# Side-chain changes in a nanobody against a DUF982 domain-containing protein

The target is a DUF982 domain-containing protein from Pseudaminobacter manganicus.

Target sequence: MNRLQFFSSVRVSRGSGHPVEDIENVAEALAFLREWPVGRRGPVYRCAFNCCSAAMAMQMTAEEARKSFTGFARITGLLVDSGTPPLPVGREAKPGTLAH

Starting nanobody, numbered sequentially along the chain: EVQLVESGGGLVRAGGSLRLSCAASLRIPSSRGFILGWFRQDPGKEREFVAAILPAVGVTSYPDSVKGRFTISKDNARNAVYLQMNNLKPEDTAVYYCAVTKRASYRAEDYDYWGQGTQVTVSS

Structure prediction before any mutation:
């Protein structure tokens, strides 16, 4: 595994109508952040961008960058698995399990 | 596919400067996460990473051996990347290559598309 690869991908979605994206490395994370709206680039965004940029410069590990990007994605509501438990395989979920 | 053409190499005295160019003969894909890198190769040695840029974002990286002396930049309008080399030293003498990869890496073996190379010679 090279120095910029994540040990596990960060799965994100921008919401309804957008595909789920697997962010697998520091370069993809930076590209995702570059597309983030300028008016929504607060402290959590800046932390993720700076950590991913430091990892690109080989001054921080890819895993440290992944953690900061995951934090950005969690706080901004982008994580696919943000506390939603997986549904049981092969059976309908209990009523209310999929309540949003 | 991306096709890459380097130019700007030549002979220069120690302490001098050169600017290398890497131009795509076709439009470089705007796919997320690809890296454009410059590598150099001394005779009888393996290719050494010297600079990289993530064109989608503009983030750059350098090894300590060239940090502060070399600057990589892009020209979005011309789909081209430049390597400004300042304060050149005899040990910077090498063939310089530009290359691109869709893998997040600075290892030469991870690059799929390479230019032909341009010779840089620094005399004392």
């Amino acid at each position: 595994m090279n120095r910029l690869q994540f040990f596990s991908s960060v799965r994100v979605s921008r919401g309804s109508g957008h595909p789920v994206e697997d962010i697998e490395n520091v370069a993809e994370a930076l590209a995702f952040l570059r597309e983030w709206p300028v008016g929504r680039r607060g402290p959590v965004y800046r932390c993720a961008f700076n950590c991913c940029s430091a990892a690109m410069a080989m001054q921080m590990t890819a895993e440290e960058a992944r953690k900061s990007f995951t934090g950005f994605a969690r706080i901004t509501g982008l994580l696919v698995d943000s506390g939603t438990p997986p549904l049981p395989v092969g059976r309908e979920a209990k009523p209310g399990t999929l309540a949003h | 596919e991306v096709q890459l053409v380097e130019s700007g190499g030549g002979l220069v005295r120690a302490g001098g400067s050169l600017r290398l160019s890497c131009a795509a003969s076709l439009r470089i894909p705007s796919s997320r996460g690809f890296i454009l890198g410059w590598f150099r190769q001394d005779p009888g040695k393996e290719r050494e990473f010297v600079a990289a840029i993530l064109p989608a974002v503009g983030v750059t990286s350098y090894p300590d051996s060239v940090k502060g002396r070399f600057t990589i930049s892009k020209d979005n309008a011309r789909n081209a990347v430049y390597l400004q080399m300042n304060n050149l030293k005899p040990e910077d003498t090498a063939v310089y290559y530009c290359a691109v990869t869709k893998r997040a890496s600075y290892r030469a073996e991870d690059y799929d598309y390479w230019g032909q190379g341009t010779q840089v010679t620094v005399s004392s």

Every structure and every binding outcome described here is computed by structure prediction; none has been measured.

## R32→M, V57→A and S105→N

What happens when R32 in CDR1 becomes M, V57 in CDR2 becomes A and S105 in CDR3 becomes N, all at once? This variant is expected to be a much weaker binder, so the starting design remains the baseline. There, R32 forms a salt bridge with the target's E21 and lies against E28, though it is also near the like-charged R14. V57 rests on the target's L30, R34 and F49, while S105 only grazes N2 and L4. None of the three new side chains is placed with confidence. Losing R32's positive charge beside E21 may contribute, but the changes came together and the drop can't be assigned to one of them.

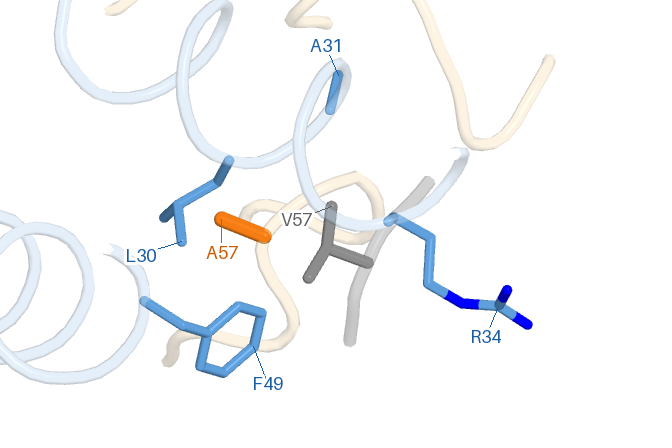
V57→A laid onto the baseline's pose, with the old side chain in gray, the new one in orange and the target's L30, A31, R34 and F49 in blue. The close-ups each come from a single predicted structure, whose polar contacts are dashed; the text follows the consensus of the predictions, so the two can differ.

## G33→P, S61→I and S105→P

Can the baseline take P at G33 in CDR1, I at S61 in CDR2 and P at S105 in CDR3? Predicted binding is greatly reduced, and the baseline stands. The clearest contact at stake is S61's, whose side chain hydrogen-bonds to the backbone of the target's M56. Isoleucine has no polar group with which to replace that bond, a plausible part of the loss. G33 sits lightly beside the target's A27, E28 and A31, and S105 has little contact of its own. The model gives no reliable placement for any of the replacements, so their shares can't be separated.

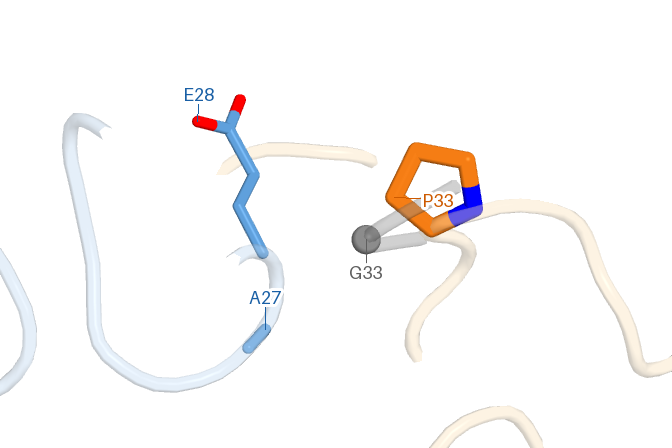
G33→P laid onto the baseline's pose, with the target's A27 and E28.

## A104→S

How does the design respond when A104 in CDR3 becomes S? It comes out behind the baseline in the prediction, by a clear margin, and isn't carried forward. A104's backbone hydrogen-bonds to the target's N2, and its small side chain lies against L4 and N25. The position of S104 is uncertain in the model. Serine adds a polar group next to the nonpolar L4, which may suit that spot less well, but the contacts don't settle the matter.

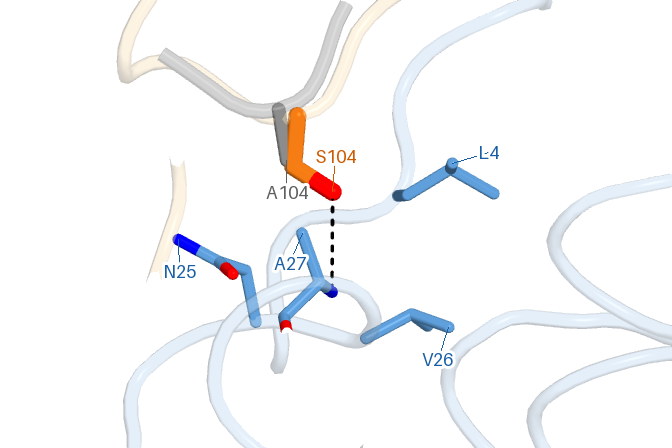
A104→S, with the target's L4, N25, V26 and A27.

## L54→E

What if L54 in CDR2 becomes E? The modelled interface deteriorates badly, and the baseline is kept. L54 rests on A27 and L30, two nonpolar residues on a target helix. E54 has no dependable position in the model. The likely reason is simple: a negative charge is poorly matched to a nonpolar patch that leucine covers well.

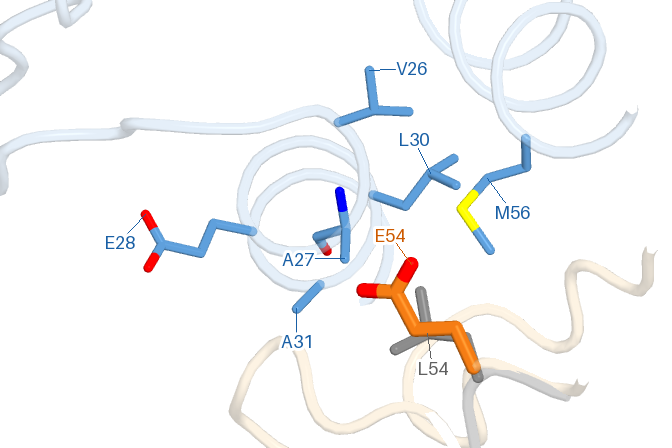
L54→E laid onto the baseline's pose, with the target's V26, A27, E28, L30, A31 and M56.

## S105→E

S105 in CDR3 has already been altered alongside other residues. What does changing it alone to E do? This is a far poorer predicted binder, and the baseline is unchanged. S105 makes only glancing contact with the target's N2 and L4, and the model can't place E105 with confidence. So slight a contact leaves the size of the drop largely unexplained, though the result does show that the position is sensitive in the prediction.

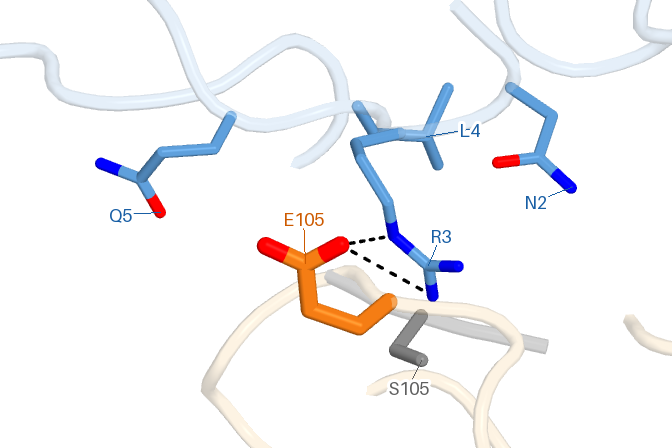
S105→E, with the target's N2, R3, L4 and Q5.

## R32→Y

Could Y stand in for R32 in CDR1? The variant falls far behind in the prediction, leaving the baseline in place. R32 offers a positive charge to the target's E21 and also lies along E28. Tyrosine is large and can hydrogen-bond, but it is neutral, so it can't rebuild the salt bridge. That missing charge is the probable cause, although Y32 itself isn't confidently positioned.

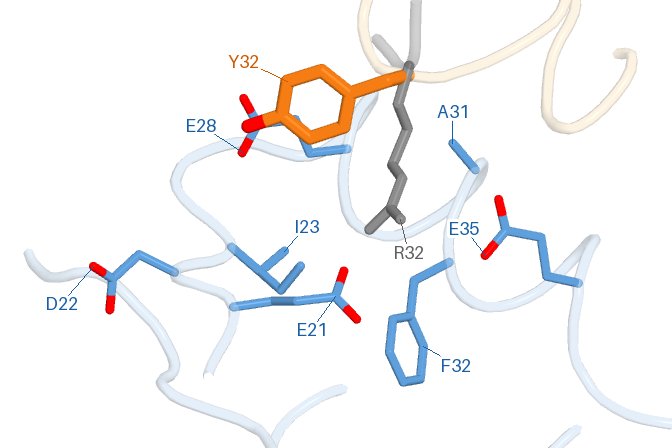
R32→Y laid onto the baseline's pose, with the target's E21, D22, I23, E28, A31, F32 and E35.

## R32→F

And if the same R32 becomes F? Predicted binding is reduced, plainly rather than drastically, and the baseline still leads. Here the nanobody settles in a different pose, in which F32 keeps no lasting contact with the target. Phenylalanine has no charge to pair with E21, which may be why the original arrangement isn't held.

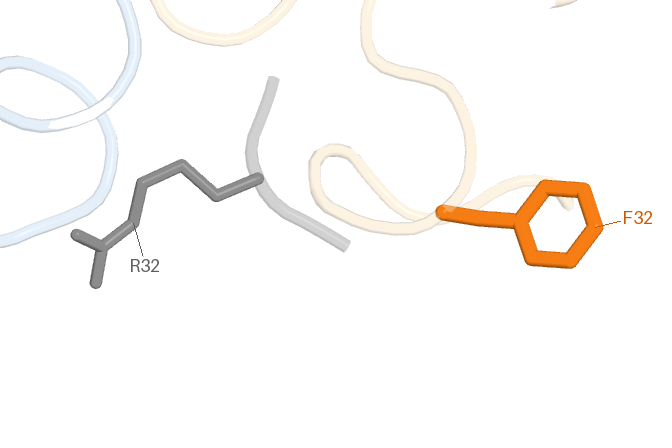
R32→F, with the old binder laid onto the new pose; no target residue is close enough to be drawn.

## S61→K

What does K do in place of S61 in CDR2? It is expected to be a weaker binder, and the baseline carries on. The side chain of S61 hydrogen-bonds to the backbone of the target's M56, and no such contact can be relied on for K61, whose placement is unclear. Lysine is polar too, but it is much longer and charged, so the small size of serine probably matters here as well as its polarity.

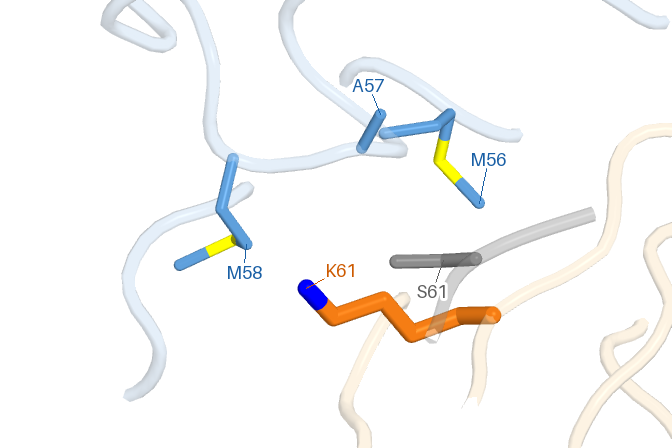
S61→K, with the target's M56, A57 and M58.

## S31→Y, L54→I and Y106→W

Take three changes together: S31 in CDR1 to Y, L54 in CDR2 to I and Y106 in CDR3 to W. What is the result? This variant is a better predicted binder and becomes the new baseline. S31 had no lasting contact with the target, whereas Y31 hydrogen-bonds to E28 and lies against it. I54 keeps its contact with A27 but trades L30 for M56. W106 still rests on L4, M56 and M58, without the hydrogen bond that Y106's side chain made to the backbone of M56. Elsewhere, the binder's F49 now meets the target's M58, and S61 sits against M56. The new contacts at Y31 may help, but this combination can't show which change deserves the credit.

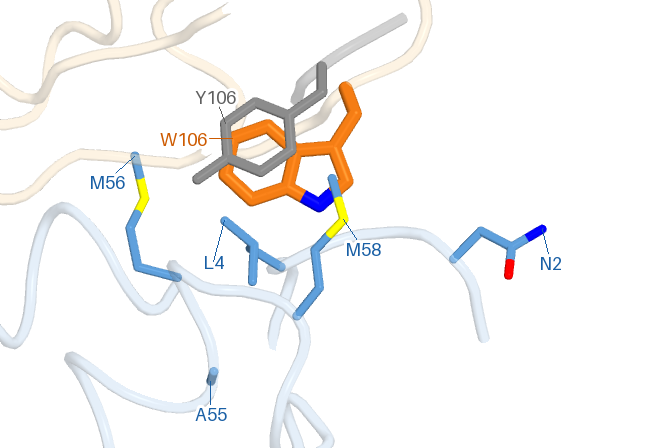
Y106→W, with the target's N2, L4, A55, M56 and M58.

## I54→L

With Y31 and W106 in place, what happens if I54 goes back to L? The variant is expected to be a much weaker binder, so I54 stays in the baseline. L54 returns to A27 and L30 and gives up M56, and S61 loses its own packing against M56. Both side chains are nonpolar and similar in size, so the difference probably lies in shape: isoleucine's branching seems to suit this version of the interface better.

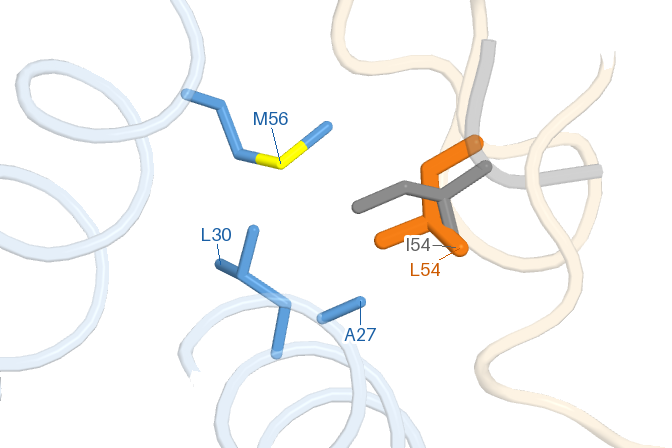
I54→L, with the target's A27, L30 and M56.

## G33→Y

Would Y at G33 in CDR1 make use of the nearby target helix? The modelled interface deteriorates sharply, and the baseline holds. Y33 does gain contacts, with a hydrogen bond to the target's N25 and packing against A27 and E28. In exchange, Y31 loses both its hydrogen bond to E28 and its packing there. Two bulky aromatic residues may be competing for the same small area.

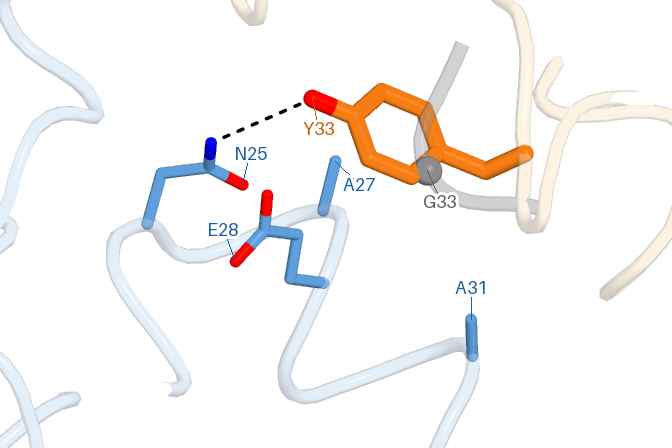
G33→Y, with the target's N25, A27, E28 and A31.

## G33→R

Does R fare differently at G33? It comes out far behind in the prediction, and the baseline is retained. Glycine has no side chain and only skims the target's A27 and E28. The model doesn't fix R33 in a trustworthy position, even though acidic E28 is close by. Its bulk is the likelier problem, since glycine takes up so little space.

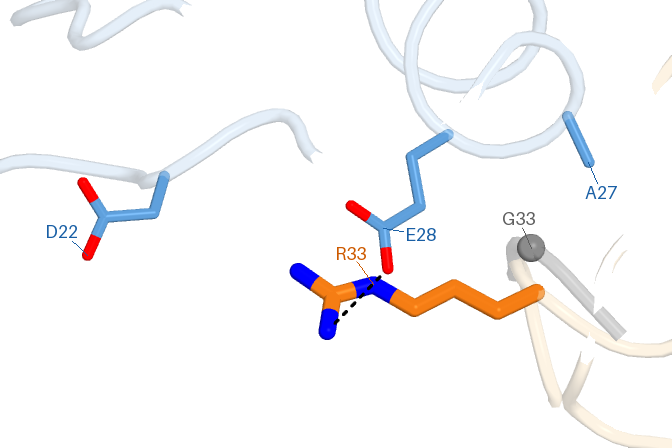
G33→R, with the target's D22, A27 and E28.

## W106→I

What if W106 in CDR3 becomes I? Predicted binding is improved, and I106 joins the baseline. On paper the interface looks thinner: W106 touched the target's L4, M56 and M58, while I106 keeps only M58, and the binder's F49 loses its contact with M58. The smaller side chain is still nonpolar, which fits a methionine neighbor, but the contacts don't explain why it should come out ahead.

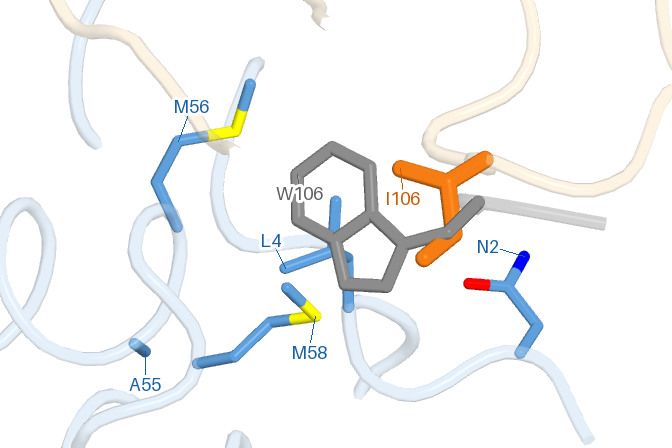
W106→I, with the target's N2, L4, A55, M56 and M58.

## R32→H

In this updated baseline, can H replace R32? This is a far poorer predicted binder, and R32 remains. In the current model R32 forms salt bridges with both E21 and E35 of the target and lies against A31, still with R14's like charge nearby. H32 has no confident placement. Histidine is usually mostly neutral near physiological pH, so it is probably a weak substitute for arginine's steady positive charge.

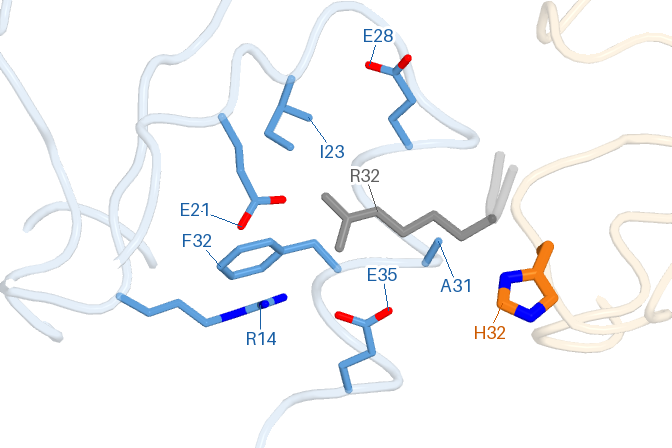
R32→H laid onto the baseline's pose, with the target's R14, E21, I23, E28, A31, F32 and E35.

## G33→T

T is smaller than Y or R. Does it work at G33? Predicted binding is again greatly reduced, and the baseline keeps its glycine. T33 brushes A27 and E28 much as G33 did, and the one recorded loss is elsewhere, where the binder's V59 no longer packs on the target's F49. Even a modest side chain may be too much here, but the contacts alone don't account for so large a drop.

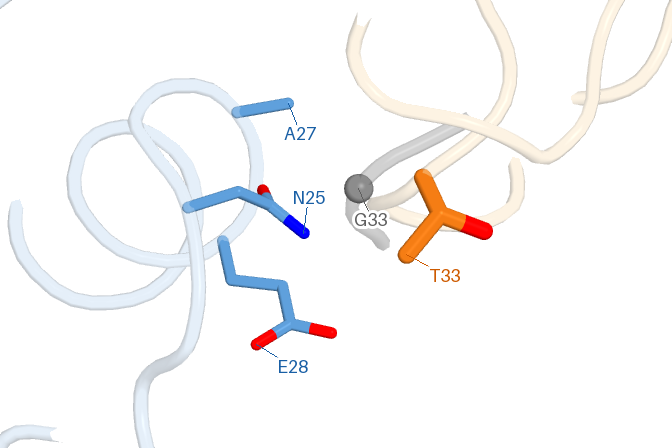
G33→T, with the target's N25, A27 and E28.

## R32→V

What about V at R32? The variant is expected to be a much weaker binder, and the baseline is untouched. Valine is nonpolar and could in principle sit near the target's A31, but it can't form salt bridges with E21 and E35. The lost charge is again the likely reason, with V32's own position left uncertain.

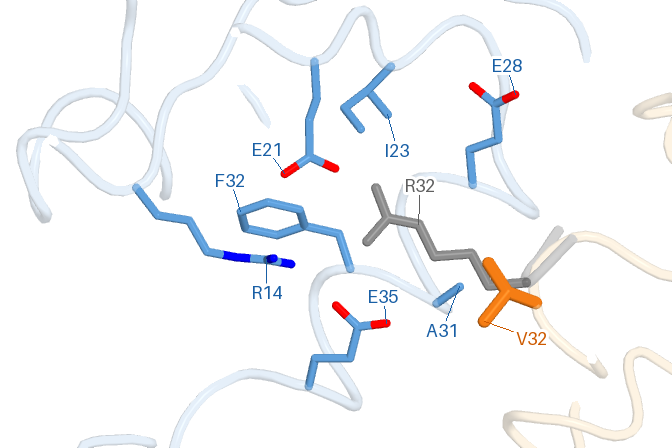
R32→V laid onto the baseline's pose, with the target's R14, E21, I23, E28, A31, F32 and E35.

## P55→V

P55 lies in CDR2, next to I54. What does V do there? The variant comes out ahead in the prediction and becomes the baseline. Neither P55 nor V55 has a lasting contact with the target, and R32's salt bridge with E35 disappears while the one with E21 remains. Nothing in these contacts explains the gain. Proline is more rigid than valine, so an indirect effect on the loop is possible, but that is only a guess.

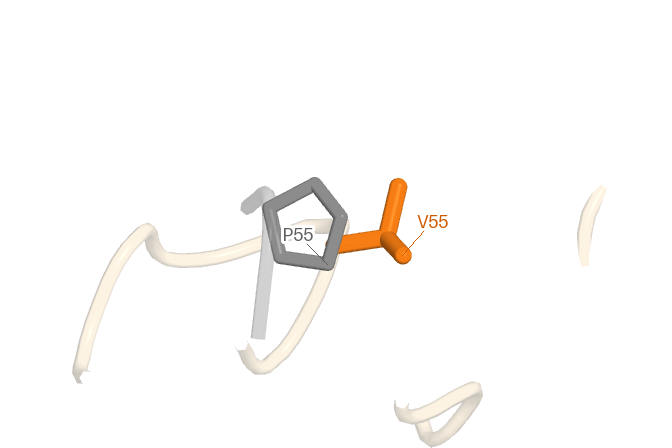
P55→V, where no target residue is close enough to be drawn.

## Y31→R, R32→S and R103→E

Suppose the arginine is in effect moved one place along CDR1, with Y31 to R and R32 to S, while R103 in CDR3 becomes E. Does the interface hold? It deteriorates severely in the model, and the baseline stays. R31 does form salt bridges with the target's E21 and E35, near R14, but Y31's contacts with E28 are gone and S32 touches nothing lastingly. E103 merely skims Q5. Salt bridges alone evidently don't rescue this combination, perhaps because tyrosine's contacts went at the same time, and no single change can be blamed.

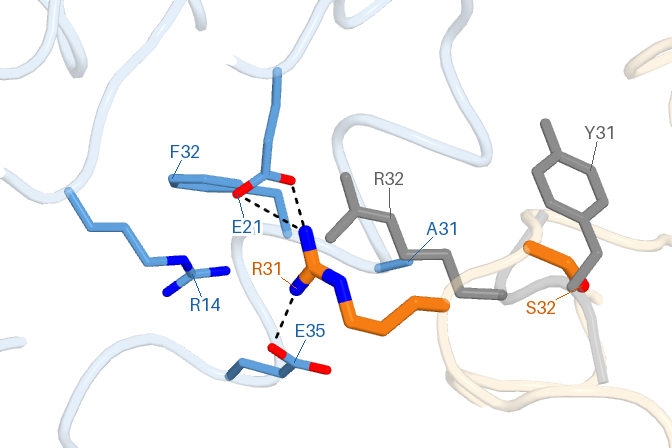
Y31→R and R32→S, with the old binder laid onto the new pose and the target's R14, E21, A31, F32 and E35.

## S61→R, R103→M and R107→L

Finally for this baseline, what follows from S61 in CDR2 to R, with R103 and R107 in CDR3 to M and L? Predicted binding is much reduced, and the baseline is kept. S61 hydrogen-bonds through its side chain to the backbone of M56 and packs on that residue. R107 lies against the target's M1, close to the like charge of R3, while R103 has no lasting contact. None of the new side chains is reliably placed. A large, charged R61 is a likely poor stand-in for serine, but the other two changes may contribute.

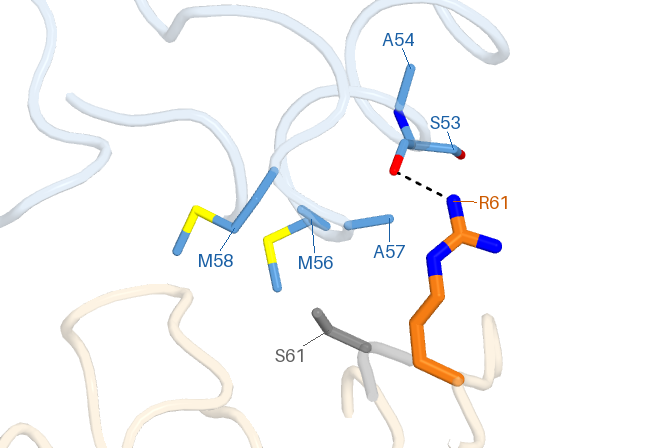
S61→R, with the target's S53, A54, M56, A57 and M58.

## The design carried through

The best design overall is the baseline that came out of P55→V. It differs from the start by S31→Y, L54→I, P55→V and Y106→I, and it is expected to be a far stronger binder than the starting nanobody, with a confidently modelled interface.

Final sequence: EVQLVESGGGLVRAGGSLRLSCAASLRIPSYRGFILGWFRQDPGKEREFVAAIIVAVGVTSYPDSVKGRFTISKDNARNAVYLQMNNLKPEDTAVYYCAVTKRASIRAEDYDYWGQGTQVTVSS

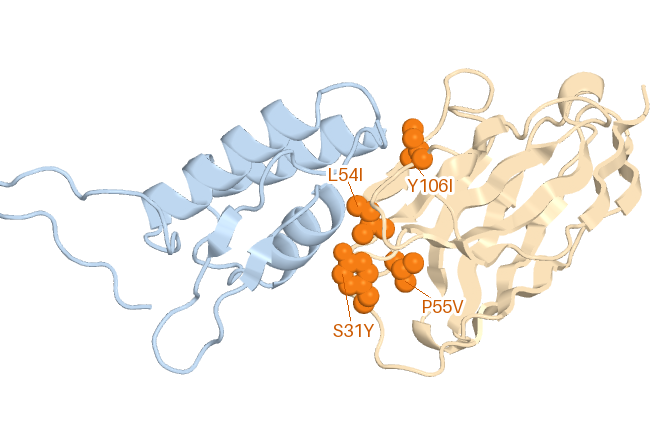
The whole final complex, with the target in pale blue, the binder in pale orange and the side chains that differ from the start as orange spheres.

## What this target wants from a binder

The predictions favor a positive charge at binder position 32, facing the target's E21. Every replacement for R32 lowers predicted binding, whether neutral, aromatic or nonpolar, although some were tried alongside other changes. Beside it, Y31 offers an aromatic, polar partner for the target's E28, but it arrived in a combination and its own share is unproven. Position 33 is best left as glycine, since every side chain tried there lowers the prediction.

CDR2 supplies the nonpolar core. I54 meets A27, L30 and M56 in the final model, and is favored over leucine in a direct comparison, while glutamate did badly in the starting design. V57 and V59 extend this surface over L30 and its neighbors, though V57 was changed only in a group and V59 not at all. S61 calls for a small polar side chain that can reach the backbone of M56; long basic residues and isoleucine both fared worse, not always alone. Valine at 55 is favored over proline for reasons the contacts don't show.

In CDR3, small A104 beside L4 and N25 is favored over serine, and S105 is best left alone. At 106, a nonpolar isoleucine near M58 is favored over tryptophan, even with fewer contacts. Above all, the predictions advise against putting charge into the nonpolar patch at 54, adding bulk at 33 or giving up the arginine at 32.